The target is a DUF3194 domain-containing protein from Thermocladium.

Target sequence: MVPLGQERPPAEAELSRIIEIASKATADFIVSKVPRDFLEGFNVNIEVMDPQSLLISVDVDVEVTDGDAKSLADEASQYCLNILDSLISMHLRGQLDGRSDSEIIGSIQEESRGSGGSSPKP

Starting antibody Fv: VH: EVQLVESGGGLVQPGGSLRLSCAASGFNLSIAEMHWVRQAPGKGLEWVAYIRTSYGSISYADSVKGRFTISADTSKNTAYLQMNSLRAEDTAVYYCARIVRHLGRLLLIFYWGQGTLVTVSS VL: DIQMTQSPSSLSASVGDRVTITCRASQSISKLLAWYQQKPGKAPKLLIYSASTLLSGVPSRFSGSGSGTDFTLTISSLQPEDFATYYCQQGYTYPLTFGQGTKVEIK

Computed backbone of the complex, before any changes:
């Protein structure tokens, strides 16, 4: 059980890890949504404006040769939000320690599929 | 460390023109969304326009549409508001502002400039 | 556009008083609301976001509540430095819109 209050804001190092995981997961999401030849570039910017209250700005920019760049960027931003929310929740439950970033991302993606259908997760 | 510095305000006759500048430092305008918000003397805050440079999204309040033009020069890290056909009711302090998207959803103003006064008077 | 209606437009209060300011949105905005404080001659500054989350450095006497259309800013024990004008702002959709402001004055 995680004591409230004292562990609400992650420490600087853990917050940096959370941001790196979310950025990589969002980049992988963008790449998976667009054929390689159409994607000219993208930027995932996650900025901590106020670490103590966890005010976090997320901005995603995508450049495509043809298609709706804004729609993809909006979808990626929402994906990033979901990842960040999950990571912060896992941090508060002590569930990031001793796990690789890939393991953490994998468990969040499994949880996302399951929560949509109410299926239990292992 | 983040600063927004407006300039270009002054006294102008009705029908005249002014160009406001907002020089940004401490962040990269190319990934930001910049707004102009004005406040008439003794009155409340009124949103005027925004620009998001990454995909050219621009919008104006109905009260200024057709008369004002927002733009940005990312190489100078500066946003602009070109104000034409000025009217007495455009008299206000004009703030430039950086919007942040808390977790990709909540639009809020975290950084405000000091404001520049525009007075439209005969 | 989402209209934000703030009340009262002004109020007089003494140091130590509990002050309540309300803000109503013309449609549901979930919790996507911010509160700003503005002192004369200065730009506004952010106090509260997501309806109830205090920015760091904001005194704990400030609190926010609400969801949907009805929101409240409360100052539990007014201090001399709290005499200012307060604005709510919906951050749900474009264009950003503000309440008309509530001027809190010393009685």
């Amino acid at each position: 059980m995680v004591p409230l209050g004292q562990e609400r804001p992650p420490a600087e190092a853990e917050l940096s890890r959370i941001i790196e995981i979310a950025s990589k997961a969002t980049a992988d999401f963008i790449v998976s949504k667009v054929p390689r030849d159409f994607l000219e570039g993208f930027n995932v910017n996650i900025e901590v404006m106020d670490p103590q209250s966890l005010l976090i700005s997320v901005d995603v920019d995508v450049e495509v040769t043809d298609g709706d760049a804004k729609s993809l960027a909006d979808e990626a931003s929402q994906y990033c939000l979901n990842i960040l929310d999950s990571l912060i929740s896992m941090h508060l439950r002590g569930q990031l320690d001793g796990r690789s970033d890939s393991e953490i991302i994998g468990s969040i993606q499994e949880e996302s599929r399951g929560s949509g259908g109410s299926s239990p997760k292992p | 460390e983040v600063q927004l510095v407006e300039s270009g305000g002054g006294l102008v006759q009705p029908g005249g023109s002014l160009r406001l500048s907002c020089a940004a430092s401490g962040f990269n305008l190319s990934i930001a969304e910049m707004h102009w918000v004005r406040q008439a003397p003794g009155k409340g805050l009124e949103w005027v326009a925004y620009i998001r440079t990454s995909y050219g999204s621009i919008s104006y309040a109905d009260s200024v549409k057709g008369r004002f033009t927002i733009s940005a020069d990312t190489s100078k890290n500066t946003a602009y508001l070109q104000m034409n056909s000025l009217r007495a009711e455009d008299t206000a302090v004009y703030y430039c502002a950086r919007i942040v998207r808390h977790l990709g959803r909540l639009l809020l103003i975290f950084y405000w400039g000091q404001g520049t006064l525009v007075t439209v008077s005969s | 556009d989402i209209q934000m209606t703030q009340s009262p437009s002004s109020l007089s209060a003494s140091v130590g008083d509990r002050v309540t300011i309300t803000c109503r949105a013309s449609q549901s905005i979930s919790k996507l609301l911010a509160w700003y404080q503005q002192k004369p001659g200065k730009a506004p500054k952010l106090l509260i976001y997501s309806a109830s989350t205090l920015l760091s450095g904001v005194p704990s006497r400030f609190s926010g509540s609400g969801s949907g259309t009805d929101f409240t800013l409360t100052i539990s024990s007014l201090q001399p430095e709290d005499f200012a004008t307060y604005y709510c702002q919906q951050g749900y959709t474009y264009p950003l819109t503000f309440g008309q402001g509530t001027k809190v004055e010393i009685k």

All structures and effects on binding described here were computed, and none has been tested by experiment.

The first design, VH R52P in CDR-H2 (numbering runs sequentially along each chain), ranked about level with the starting antibody. Arg52 had formed salt bridges with Asp59 and Asp61, acidic residues on a target strand, whereas proline made no lasting contact. Salt bridges at a protein surface often contribute little, because water also solvates their charges well, and that may be why these could be spared. The starting antibody remained the parent, the design on which the next swap was made.

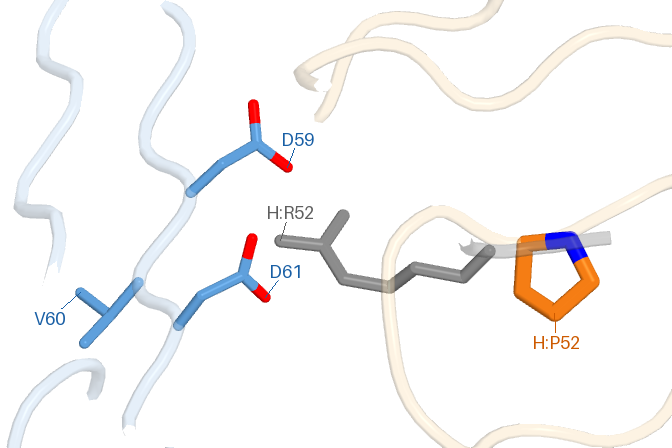
VH R52P beside target Asp59, Val60 and Asp61, with the old side chain in gray, the new one in orange and the target's residues in blue. In every panel, a dashed line is a polar contact in that particular model; the discussion ignores those that don't recur across predictions.

With VL L55R in CDR-L2, predicted affinity was far lower. The leucine had rested against target Asp50, and an arginine might seem a natural partner for that acid. However, the new design could not be placed on the target with confidence, so there were no reliable contacts to compare. One possibility is that the position needs a compact nonpolar side chain more than a complementary charge. Leucine stayed.

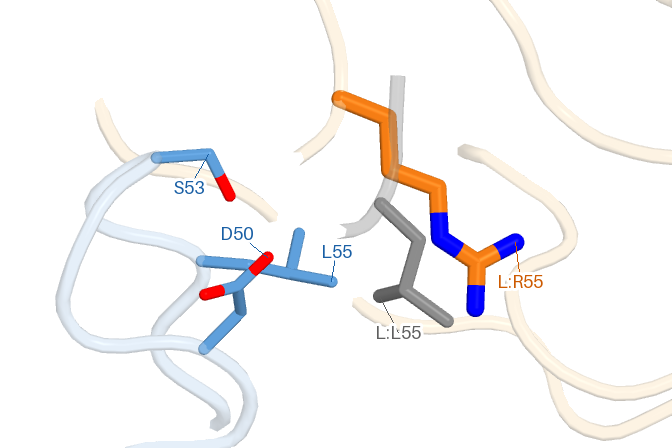
VL L55R shown with target Asp50, Ser53 and Leu55.

VH H102L, in CDR-H3, ranked far lower than the parent. His102 had packed against target Leu55 while hydrogen bonding to the backbone of target Ile56. A leucine side chain can offer the packing but not the hydrogen bond, and this design also had no dependable binding pose. The histidine, which was retained, may help fix the loop against the target strand.

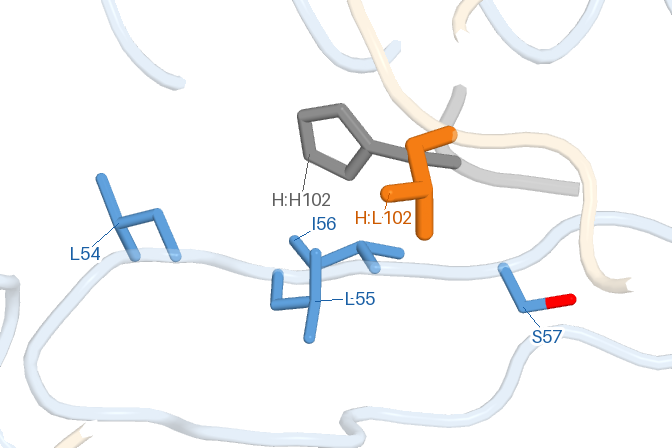
VH H102L alongside target Leu54, Leu55, Ile56 and Ser57.

VL Y49F, a framework swap just before CDR-L2, gave higher predicted affinity. Tyr49 had packed on target Ser53 and Leu55, with hydrogen bonds to the Ser53 side chain and to the backbone at both positions. Phenylalanine kept the packing and gave up the hydrogen bonds. A hydroxyl must shed water to enter an interface, and these bonds perhaps did not repay that cost, leaving the ring as the useful part. This design became the parent.

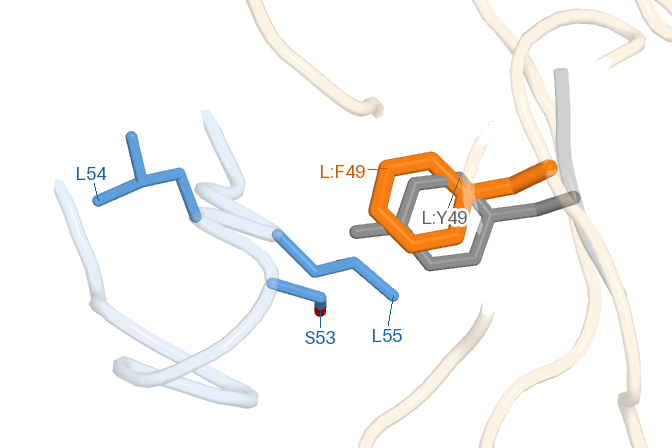
VL Y49F next to target Ser53, Leu54 and Leu55.

Predicted affinity was essentially unchanged by VH R52K. In the parent, Arg52 lay against target Asp59 and paired with its charge and that of Asp61. Lysine, though also positive, only grazed Asp61, and the backbone of VH Arg101 lost its hydrogen bond to target Ser57. As with proline, the salt bridges at position 52 appeared dispensable. The swap was not carried forward.

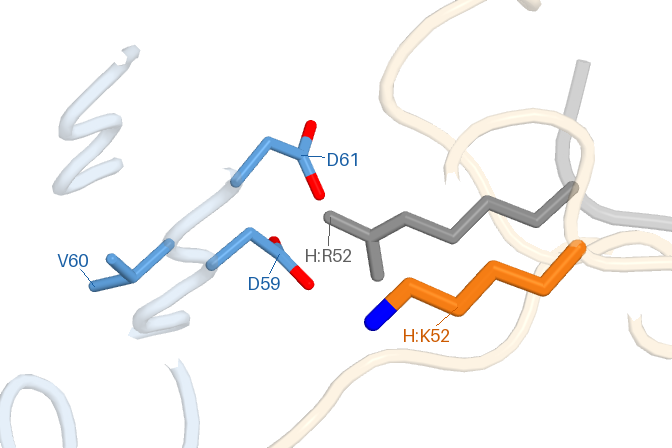
VH R52K with target Asp59, Val60 and Asp61.

The next design, VH H102R, ranked lower. Arginine hydrogen bonded to the backbone of target Leu54, replacing the histidine's bond to Ile56 and its packing on Leu55. The antibody shifted on the target: VH Ile31 reached Asn45, VH Tyr55 moved from Asp61 to Lys70, and VH Arg52 exchanged its Asp61 salt bridge for a hydrogen bond to the Val60 backbone. VH Arg101 also let go of Ser57. Being able to donate a hydrogen bond was apparently not enough at position 102, perhaps because the longer side chain delivered it to a different place. The parent was unchanged.

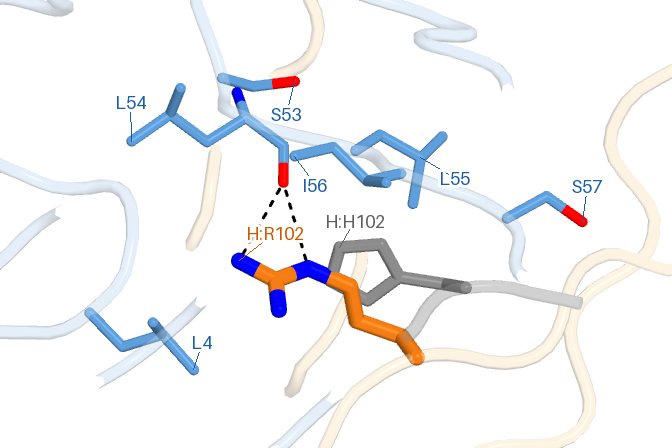
VH H102R amid target Leu4, Ser53, Leu54, Leu55, Ile56 and Ser57.

VH R101D, also in CDR-H3, lowered predicted affinity. Arg101 had used its main chain to hydrogen bond with target Ser57 and the Val58 backbone, and its side chain to form a salt bridge with Asp59. Aspartate kept none of this and merely brushed target Ile56, Leu81 and Lys121. The pose moved, and VH Leu103 lost its main-chain bond to Ile56, while new contacts formed from VH Ile31 to Asp61, VH Arg52 to Val60 and VH Tyr55 to Ala69. A negative charge near Asp59 plausibly helped push the loop off the strand. Arg101 was kept.

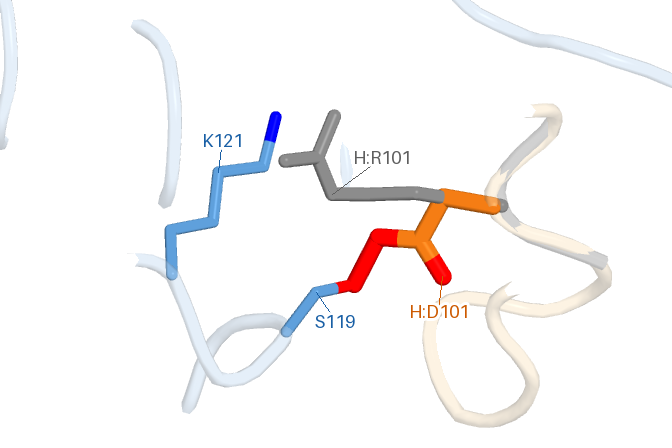
VH R101D with target Ser119 and Lys121, the old binder being laid onto the new pose.

For VH H102Y, predicted affinity was far below the parent's. Tyrosine packed against target Leu4, Leu54 and Leu55 but lacked the hydrogen bond to Ile56. In the shifted pose, VH Tyr55 met target Ala73 and VH Leu108 met target Leu55, but VH Arg101 lost its hold on Ser57, Val58 and Asp59. The added nonpolar contact did not compensate, and the swap was dropped. Together with the leucine and arginine results, this suggested that histidine's size and the placement of its ring nitrogens both matter here.

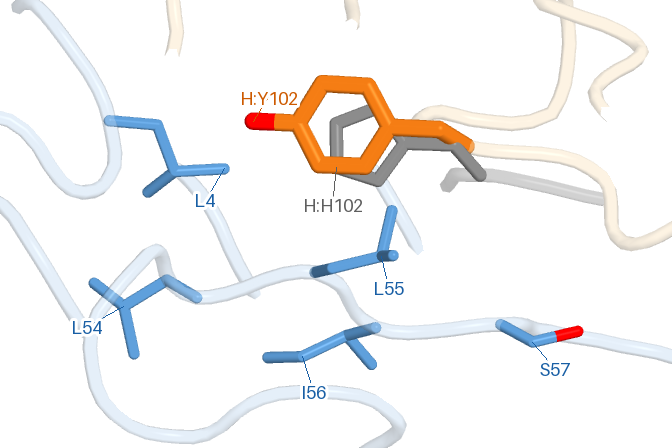
VH H102Y among target Leu4, Leu54, Leu55, Ile56 and Ser57.

VH V100N in CDR-H3 ranked much the same as the parent. Valine had packed on target Met49 and Ser57. Asparagine stayed on Ser57, left Met49 and hydrogen bonded to Asp59. Elsewhere, VH Ile31 gained Asn45, VH Tyr55 moved from Asp61 to Lys70, VH Arg52 traded its Asp59 salt bridge for a bond to the Val60 backbone, and VH Arg101 lost its bond to Ser57. The gains and losses seemed to cancel, as might happen at a spot lying between nonpolar and acidic surface. Valine remained.

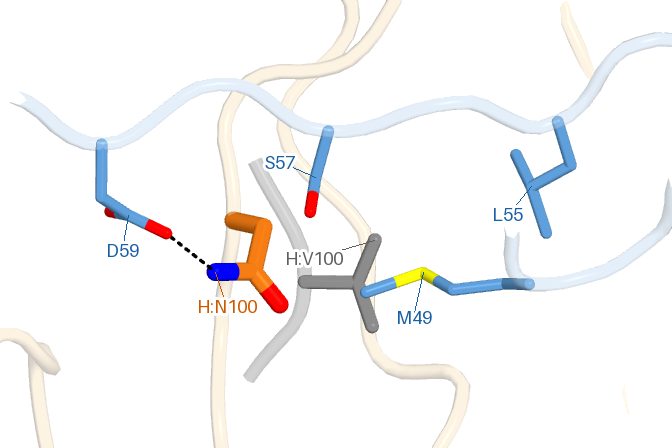
VH V100N near target Met49, Leu55, Ser57 and Asp59.

With VH I99L, another CDR-H3 swap, the design ranked higher. Neither isoleucine nor leucine made steady contact with the target, and the only other change was loss of the VH Arg101 hydrogen bond to target Ser57, so the contacts did not explain the gain. Moving the side-chain branch farther from the backbone may have eased the loop's shape or its packing within the antibody. This became the new parent, carrying VL Y49F as well.

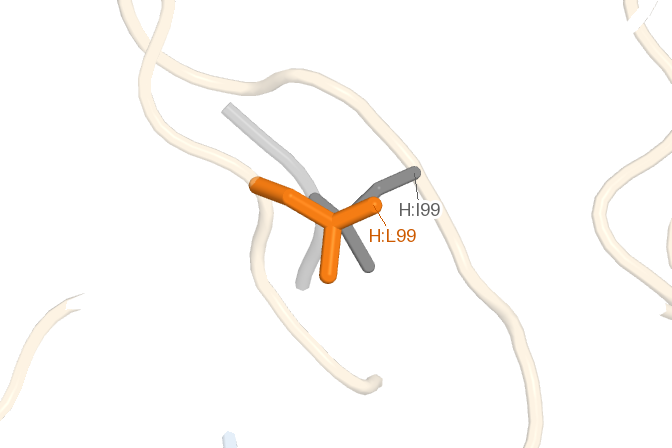
VH I99L, with no target residue close enough to be drawn.

VH F110Y, near the end of CDR-H3, left predicted affinity about where it was. Both rings packed on target Met49 and Leu55, and the added hydroxyl found no hydrogen-bond partner on the target. The patch seemed to accept either aromatic residue, and the parent kept phenylalanine.

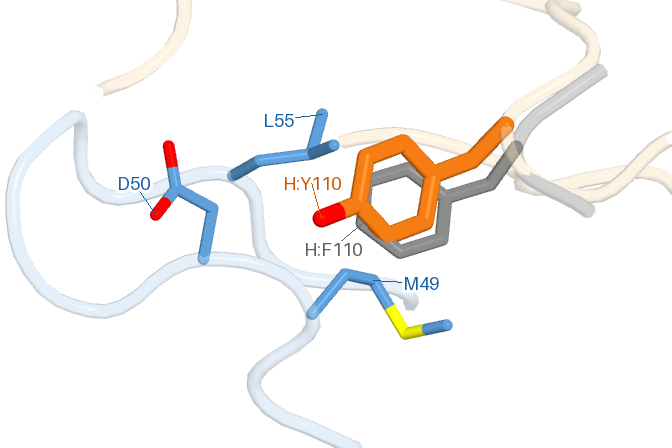
VH F110Y beside target Met49, Asp50 and Leu55.

The design with VH Y55Q in CDR-H2 ranked on a par with the parent. Tyrosine had lain against target Asp61 and Glu63. Glutamine kept the Asp61 contact and added a hydrogen bond to it, but no longer touched Glu63. An amide suits an acidic surface, and its bond may have offset the lost ring packing. The swap was not adopted.

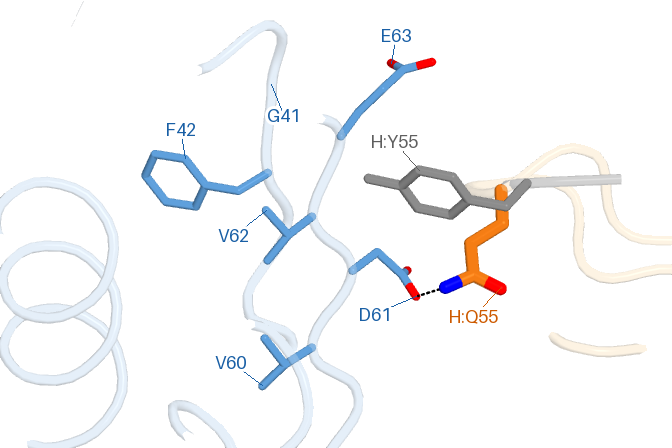
VH Y55Q with target Gly41, Phe42, Val60, Asp61, Val62 and Glu63.

VH R52K, repeated on the current parent, again made no clear difference to predicted affinity. This time lysine preserved the arginine's salt bridges with target Asp59 and Asp61. Similar outcomes with and without those bridges reinforced the inference that they contribute little. Arginine stayed in place.

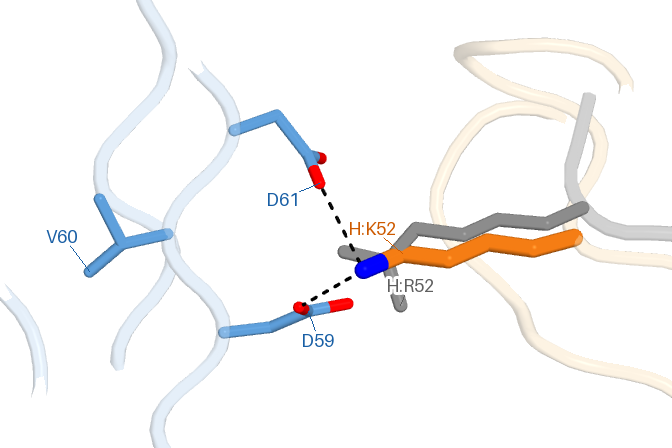
VH R52K on the parent carrying VH I99L, shown with target Asp59, Val60 and Asp61.

VH R105H in CDR-H3 raised predicted affinity. Arg105 had made no persistent contact, whereas histidine packed on Gln78 and Leu81 of a target helix and hydrogen bonded to Asn82. VH Leu103 gave up its packing on Leu81 and its main-chain bond to Ile56. In CDR-H2, Arg52 and Tyr55 gained hydrogen bonds to the target's Val60 backbone, and Tyr55 reached Ala69. A compact ring with polar atoms probably suits this partly polar helix face better than a long, flexible, charged side chain, although the rearranged contacts may also have helped. The design became the parent.

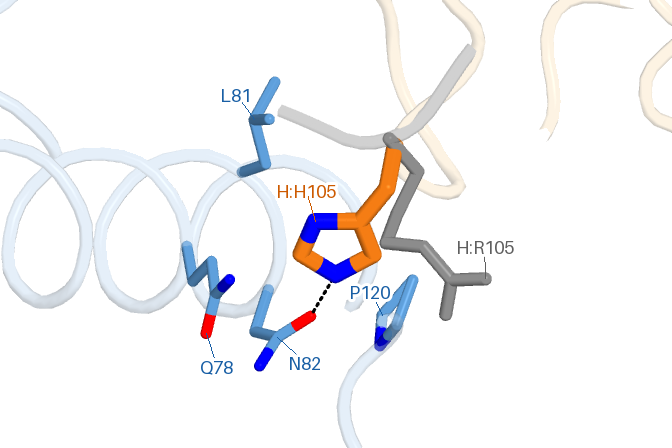
VH R105H with target Gln78, Leu81, Asn82 and Pro120, the old binder being laid onto the new pose.

VH R101Y ranked far lower than that parent. Arg101 had been making main-chain hydrogen bonds to target Ser57 and Val58, while tyrosine only skimmed Ile56, Ser57, Val58 and Leu81. VH His102 lost its packing and hydrogen bond at Ile56 and bonded to the Leu54 backbone instead, and VH Ser54 lost its bond to Asp61. This parent had no salt bridge from Arg101 to Asp59, so losing one could not be the cause. More likely, tyrosine, like aspartate, kept the loop's backbone from lying along the target strand. The swap was discarded.

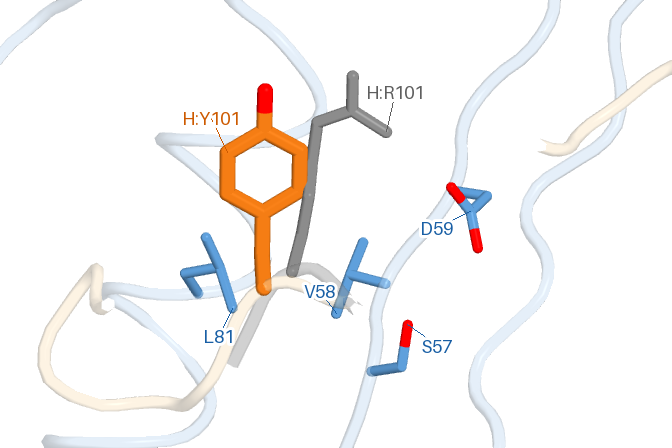
VH R101Y alongside target Ser57, Val58, Asp59 and Leu81.

The best design overall combined VL Y49F + VH I99L + VH R105H. It ranked far higher than the starting antibody, and its interface was predicted with confidence.

Final sequence: VH: EVQLVESGGGLVQPGGSLRLSCAASGFNLSIAEMHWVRQAPGKGLEWVAYIRTSYGSISYADSVKGRFTISADTSKNTAYLQMNSLRAEDTAVYYCARLVRHLGHLLLIFYWGQGTLVTVSS VL: DIQMTQSPSSLSASVGDRVTITCRASQSISKLLAWYQQKPGKAPKLLIFSASTLLSGVPSRFSGSGSGTDFTLTISSLQPEDFATYYCQQGYTYPLTFGQGTKVEIK

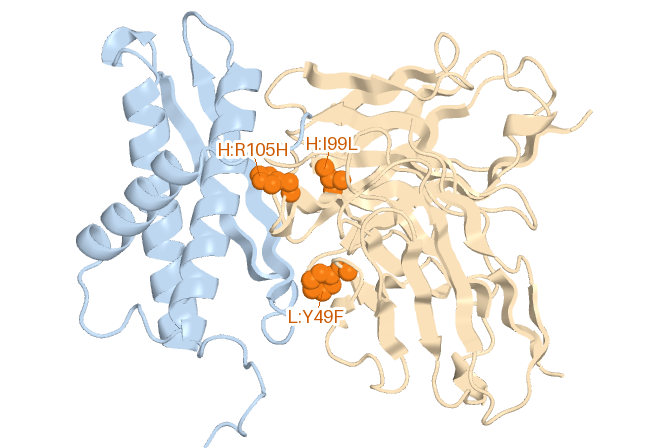
The whole final complex, with the target in pale blue, the binder in pale orange and the side chains that differ from the start as orange spheres.

The predictions favor a binder that holds CDR-H3 against the target strand from Leu55 to Val58. That called for arginine at VH 101, with its main chain bonded to Val58, and histidine at VH 102, bonded to the Ile56 backbone. Beside this core, the target's Met49, Ser53 and Leu55 were covered by aromatic rings, with phenylalanine preferred at VL 49 and either phenylalanine or tyrosine accepted at VH 110. Leucine was favored at VL 55, against target Asp50, and at VH 99, away from direct contact. Histidine at VH 105 extended the interface onto the helix at Gln78, Leu81 and Asn82.

VH 52, 55 and 100, around the target's Asp59 and Asp61, tolerated the swaps tried but gained nothing from them. The predictions argue against aspartate or tyrosine at VH 101, against leucine, arginine or tyrosine at VH 102, and against arginine at VL 55, even with a target acid close by.